Editing a minibinder against a bacterial prophage protein

Target, a bacterial prophage protein or one domain of it: MLAGFNNNIVYRNDTYHVQTENGGPTNPVISTVIYRKGAVVASKKLPYADIMKDESADDTVKQLMENQHKNMIKALMSGRLNV

Starting minibinder: MRVDNLHDPEEERQYIRESMEELRRIYDELKAAGASSEEVRRRIRRAFRRVVLVLKTMDLRVSGELDEVSRRLERPEDIDVVFEEALAVLERLL

Nothing here has been measured: all structures and outcomes are computed predictions.

Round 1. The binder's L53I variant is set against the starting design, and its predicted binding is inferior. Leu53, on helix 2, rests against target Ile51 and Leu64. Isoleucine keeps Leu64 but trades Ile51 for Leu46 and Tyr48, while binder Arg49 loses its salt bridge to target Asp50. Branching nearer the backbone may fit this hydrophobic patch less well. Leucine stays.

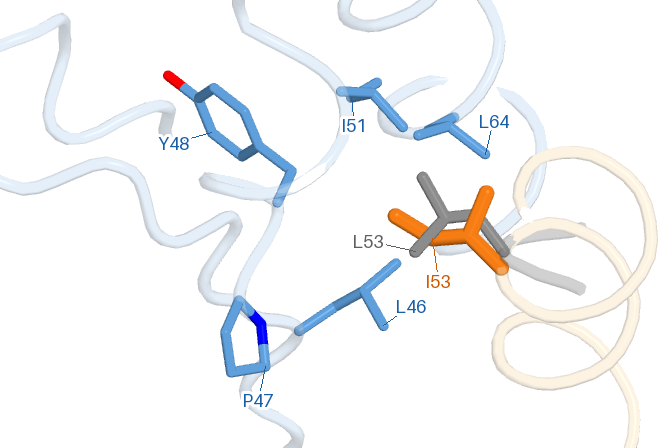
L53I, with the old side chain gray, the new one orange, and target residues including Leu46, Ile51 and Leu64 blue. Dashes in these pictures mark polar contacts in a single prediction; the discussion ignores those that don't recur across predictions.

Round 2. Taken alone, H7V is predicted to bind far more tightly. In the binder's N-terminal loop, His7 only grazes target Arg80, whereas valine settles against target Asn71. Binder Thr57 gains a hydrogen bond to that asparagine while leaving target Leu64, and binder Leu60 reaches target Lys44. A compact side chain probably lets the loop seat better. H7V is carried forward.

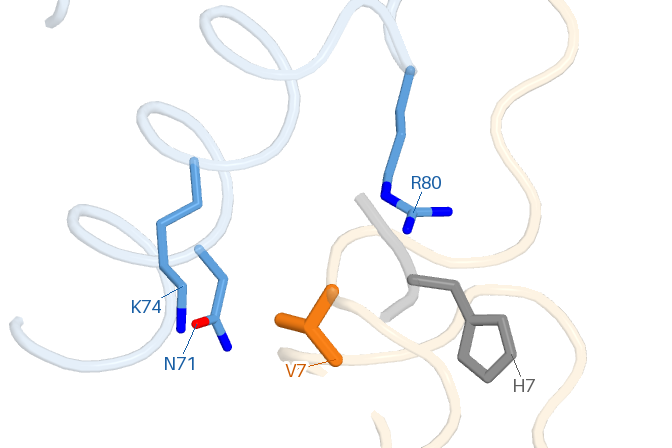
H7V near target Asn71, Lys74 and Arg80, with the old binder overlaid on the new pose.

Round 3. Note on V7Y with T57I: predicted binding goes down sharply. Tyrosine gives up target Asn71 and only brushes Arg80, as histidine does. On helix 2, Ile57 touches more of the target, including Leu46 and Leu64, but lacks threonine's hydroxyl for bonding to Asn71. Either edit could be responsible, and neither is kept.

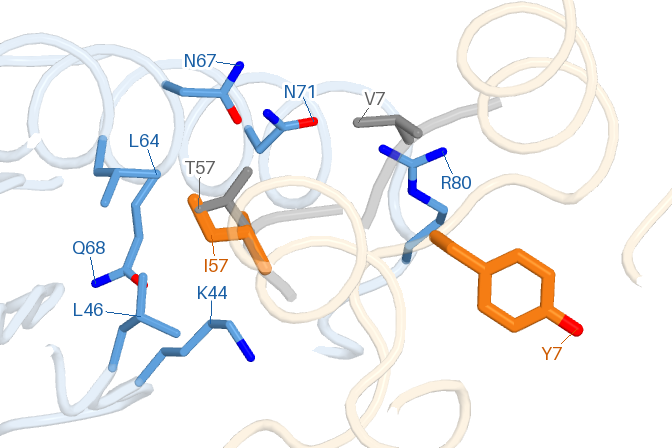
V7Y and T57I with target Leu46, Leu64, Asn71 and Arg80.

Round 4. V7H with A86V renders the binder far less sticky in the prediction. Restoring histidine undoes the contact changes of round 2, including both gains at target Asn71. Position 86, on helix 4, stays off the target, so the reversion is the likelier cause. Both edits are dropped.

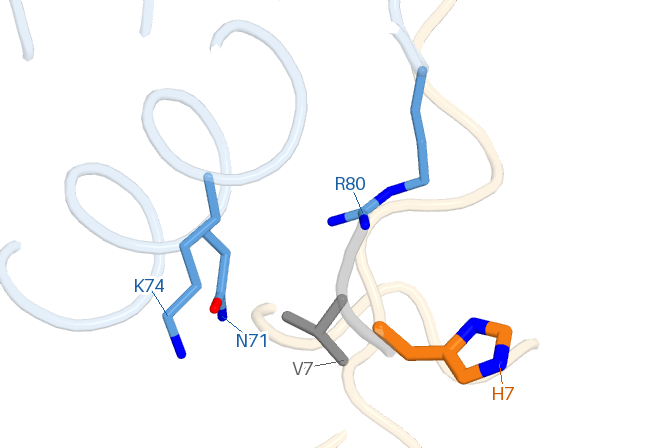
V7H beside target Asn71, Lys74 and Arg80.

Round 5. My read on V62L: probably no real difference in predicted affinity. Neither side chain at this loop position holds a lasting contact with the target, so the extra carbon has little to offer. Valine stays.

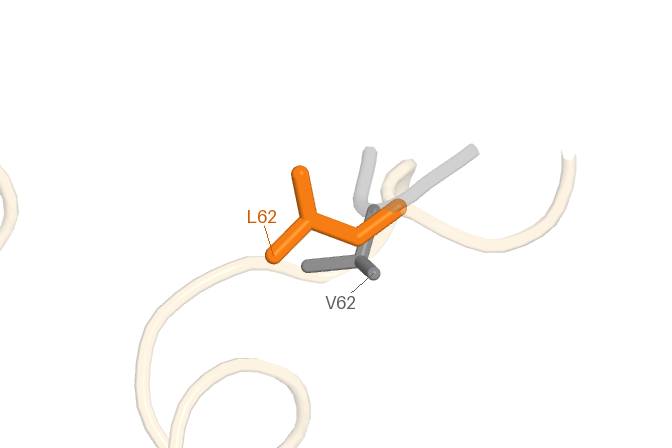
V62L, with no target residue near enough to draw.

Round 6. With V89A, the modelled association seems to hold. This helix 4 position engages the target neither before nor after trimming. The best design so far still carries only H7V.

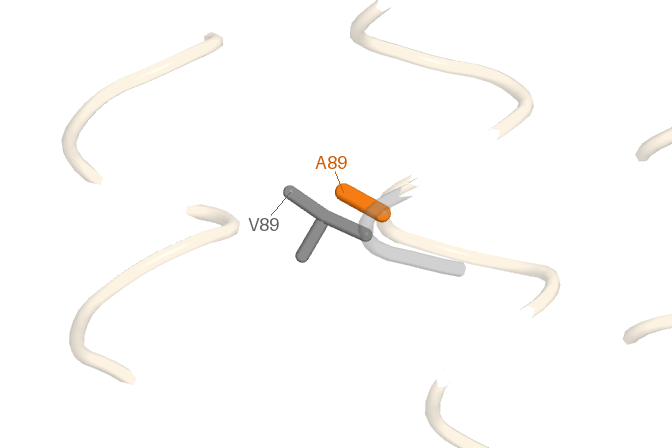
V89A, with no target residue in drawing range.

Round 7. L6A is set against the best design so far, and its computed binding is weaker. Loop residue Leu6 nestles among target Lys44, Met72 and Ala75. Alanine loses all of these, instead touching target Asn71 and making a backbone hydrogen bond to Arg80. That apparently fails to replace leucine's nonpolar packing, and Leu6 stays.

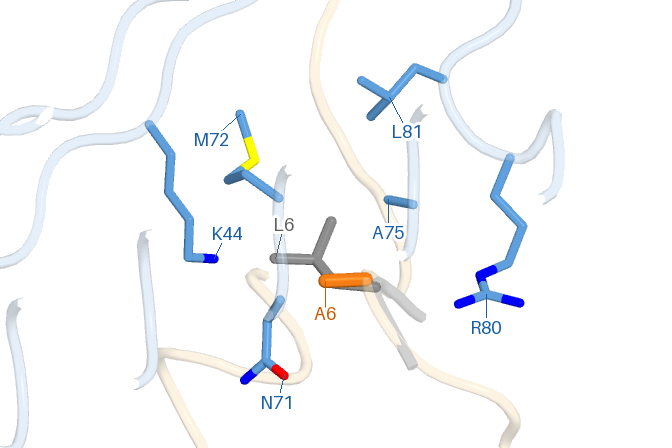
L6A among target Lys44, Asn71, Met72, Ala75 and Arg80.

Round 8. Taken together, D4S and V54F are predicted to tighten binding. On helix 2, Val54 scarcely reaches target Leu64 and Asn67, while the phenyl ring lies against both and Gln63. Binder Arg49 and Leu60 lose touch with target Ile51 and Lys44, respectively. Loop position 4 has no lasting contact either way, so the ring is the likelier contributor, though it is not isolated here. Both edits join H7V.

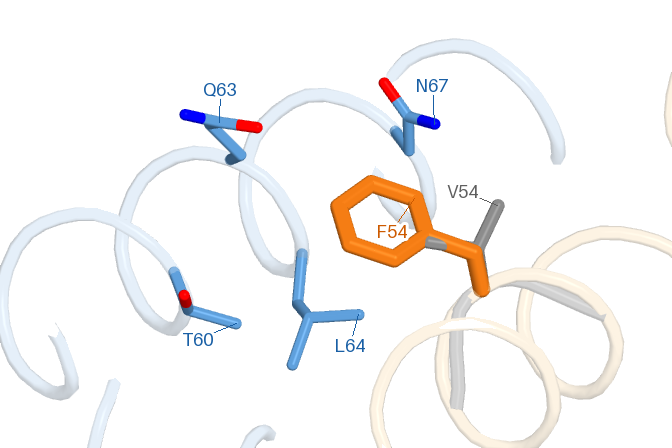
V54F against target Thr60, Gln63, Leu64 and Asn67.

Round 9. Note on F54Y with L60S: expected binding goes down. Tyrosine keeps target Asn67 but loses Gln63 and Leu64. Loop position 60 only skims target Lys44 with either side chain. Gains elsewhere, including a salt bridge from binder Arg45 to target Asp54, do not appear to compensate. Neither edit is kept.

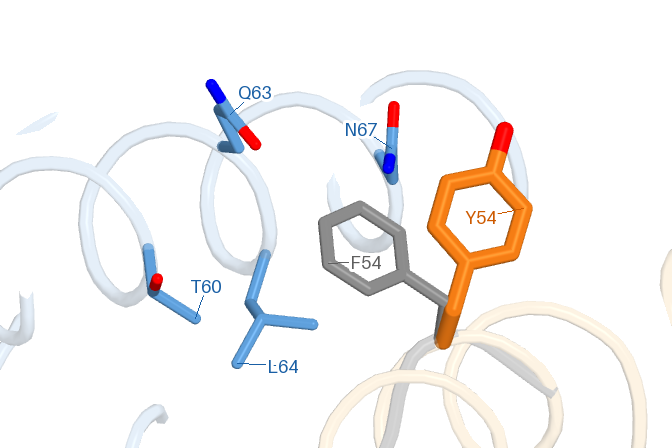
F54Y with target Thr60, Gln63, Leu64 and Asn67.

Round 10. F54Y by itself leaves the modelled binder far less sticky. The ring again loses target Gln63 and Leu64, although binder Arg49 and Arg50 pick up target Ile51 and Thr60. The only chemical difference is a hydroxyl, whose bulk or polarity probably keeps the ring from seating against the target helix. Phe54 stays.

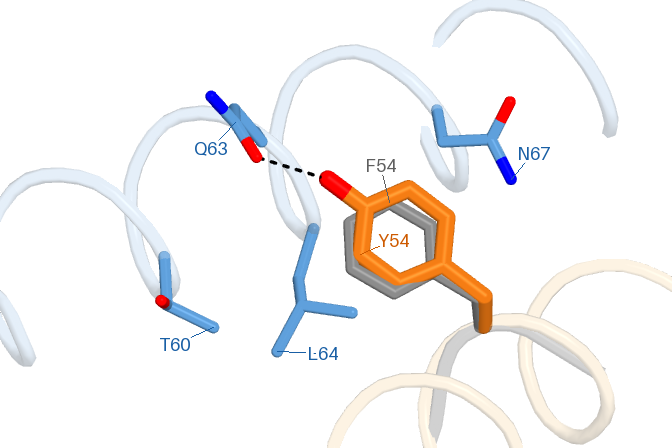
F54Y near target Gln63, Leu64 and Asn67.

Round 11. My read on E11A with F54Y: probably a large loss in predicted affinity. Alanine removes the salt bridge between Glu11, on binder helix 1, and target Lys74, while tyrosine again retains only target Asn67. Since F54Y is already costly alone, the bridge's share is unclear. Both edits are discarded.

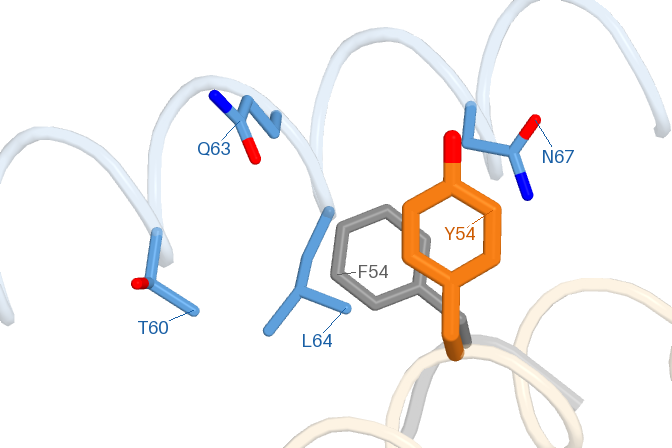
F54Y beside target Gln63, Leu64 and Asn67.

Round 12. With M1S and D8P, the computed association seems to deteriorate. Both sit in the N-terminal loop, where position 1 is off the target before and after, and proline loses Asp8's faint contact with target Arg80. Binder Leu6 leaves target Ala75, and a hydrogen bond from binder Thr57 moves from target Asn71 to Asn67. Proline may constrain the loop unfavorably, but the edits cannot be separated. Neither is kept.

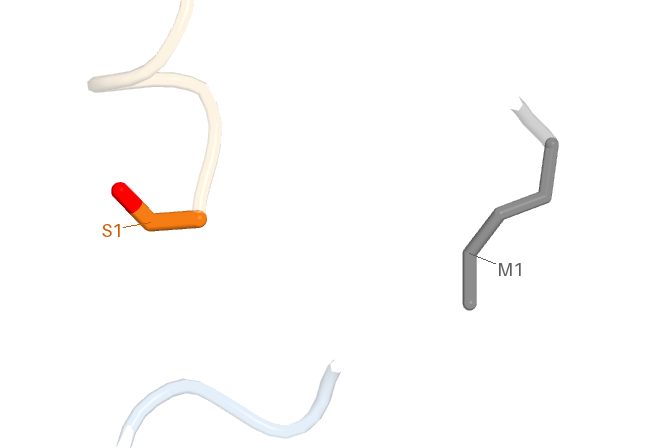
M1S, with the old binder overlaid on the new pose and no target residue close enough to show.

Round 13. The R2E and F54Y variant is set against the best design so far, and its predicted binding is inferior. Loop position 2 has no stable target partner with either charge. Tyrosine now hydrogen-bonds to target Asn67, yet still forfeits Gln63 and Leu64, and binder Arg50 loses its bond to that glutamine. The new bond seems a poor exchange, and the pair is dropped.

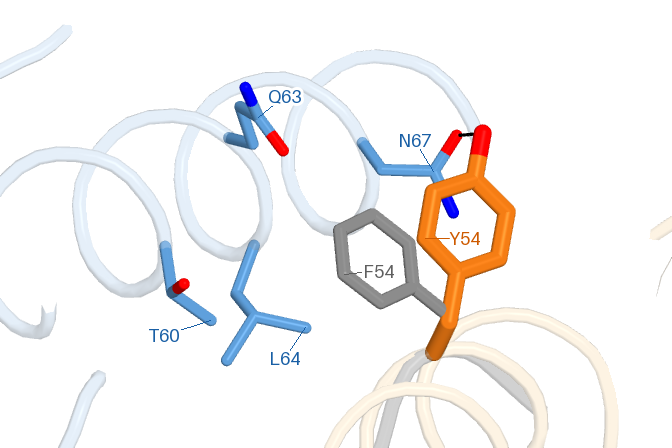
F54Y alongside target Thr60, Gln63, Leu64 and Asn67.

Round 14. Taken alone, E11K is expected to bind far less tightly. The salt bridge to target Lys74 gives way to neighboring positive charges. Binder Leu6 also loses target Lys44 and Met72, and binder Thr57 shifts a hydrogen bond from target Asn71 to Asn67, suggesting that repulsion unsettles the wider interface. Glu11 stays.

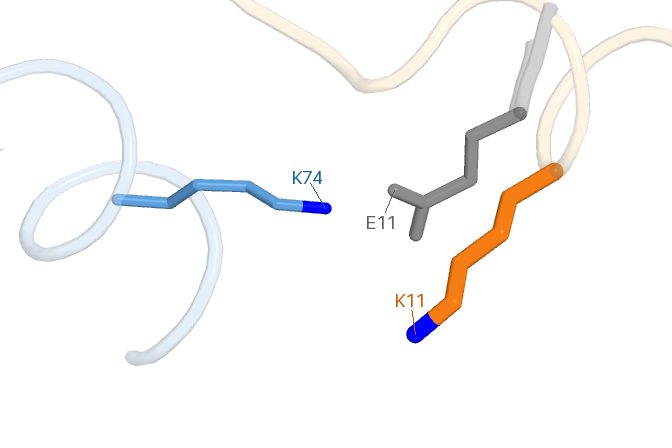
E11K next to target Lys74.

Round 15. Note on N5D with K56M: modelled binding falls steeply. Loop position 5 still just grazes target Arg80. On helix 2, Met56 keeps lysine's backbone hydrogen bond to target Lys44 and its contact with Leu46. Both edits make the binder more negative, but the contacts do not explain the loss. Neither is kept.

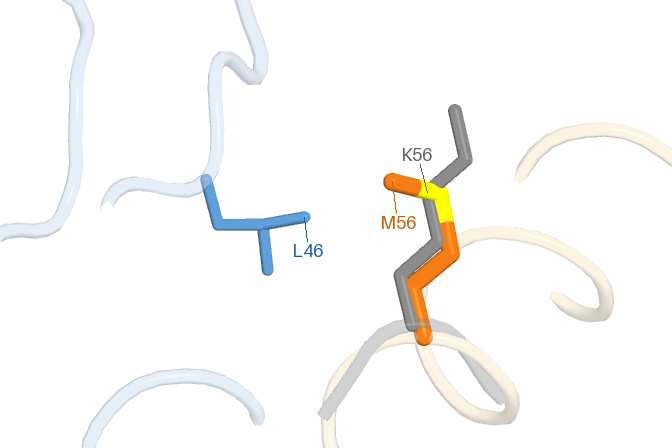
K56M beside target Leu46.

Round 16. F54I with T57S renders the binder far less sticky in the prediction. Isoleucine reaches only target Gln63, losing Leu64 and Asn67. Serine touches target Leu64 and bonds to Asn67, but gives up Gln68 and the hydrogen bonds to Asn71. Both smaller side chains plausibly loosen the fit along the target helix, and both are dropped.

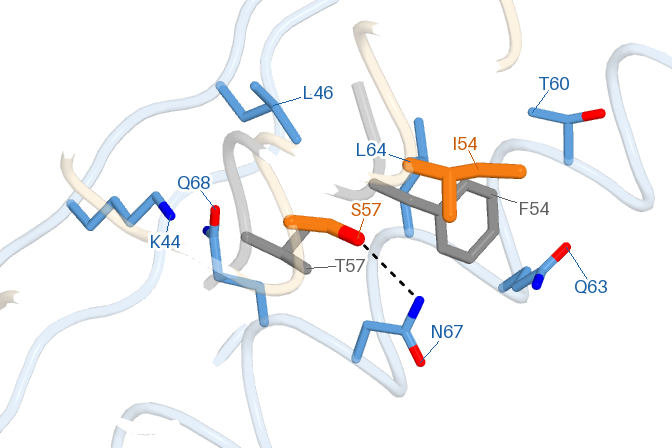
F54I and T57S with target Gln63, Leu64, Asn67 and Gln68.

Round 17. My read on P9S with R50L: probably a loss in computed affinity. On helix 1, serine loses Pro9's light touch on target Arg80. On helix 2, leucine meets target Ile51 but cannot replace Arg50's hydrogen bond to target Gln63. Binder Thr57 again switches a bond from target Asn71 to Asn67. Either edit may contribute, and neither is kept.

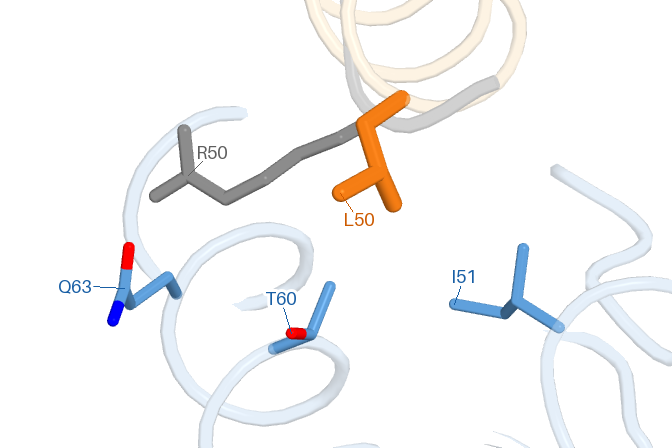
R50L near target Ile51, Thr60 and Gln63.

Round 18. With L6F and K56Y, the predicted association deteriorates greatly. Phe6 keeps leucine's partners and adds target Asn71 and Leu81, while Tyr56 preserves lysine's contacts. Binder Leu53, however, loses target Leu46. The larger rings may crowd the interface, though the contacts hardly account for so large a drop. Both edits are discarded.

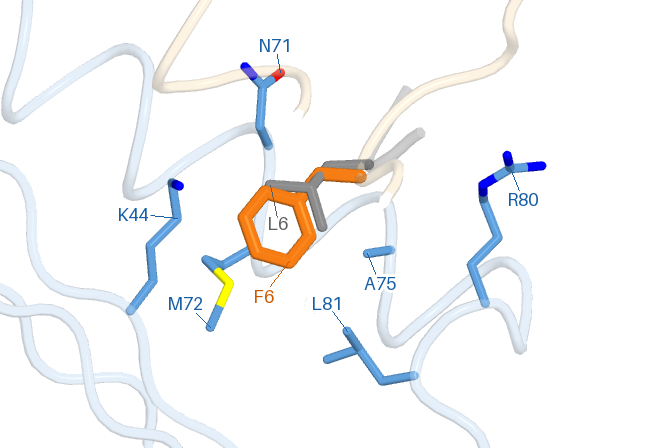
L6F among target Lys44, Asn71, Met72, Ala75 and Leu81.

The best design overall carries D4S, H7V and V54F. It is predicted to bind far better than the start, with a confidently modelled interface.

Final sequence: MRVSNLVDPEEERQYIRESMEELRRIYDELKAAGASSEEVRRRIRRAFRRVVLFLKTMDLRVSGELDEVSRRLERPEDIDVVFEEALAVLERLL

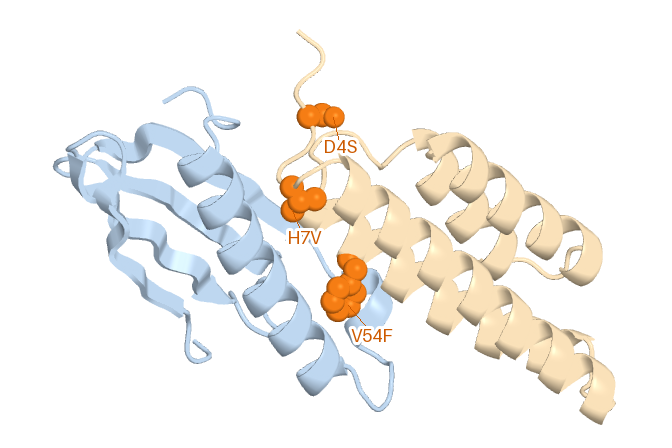
The final complex, with the target pale blue, the binder pale orange, and the D4S, H7V and V54F side chains as orange spheres.

The predictions favor a binder that fits closely along the target helix bearing Gln63 through Ala75. In the binder's N-terminal loop, they favor leucine at 6, against target Lys44, Met72 and Ala75, and compact valine at 7, against target Asn71. On helix 1, they favor acidic Glu11 opposite target Lys74.

On binder helix 2, the preferred arrangement has Leu53 in the hydrophobic patch of target Leu46, Ile51 and Leu64, and a nonpolar phenyl ring at 54 across target Gln63, Leu64 and Asn67. Binder Arg50, Lys56 and Thr57 hydrogen-bond to target Gln63, Lys44 and Asn71, respectively, and look worth keeping, although each is changed only alongside another edit.

The predictions disfavor alanine at binder position 6, histidine and probably tyrosine at 7, a positive charge at 11, isoleucine at 53 and tyrosine at 54. Modest edits at 62 and 89, off the interface, make little difference, and touching more target residues does not by itself improve predicted binding.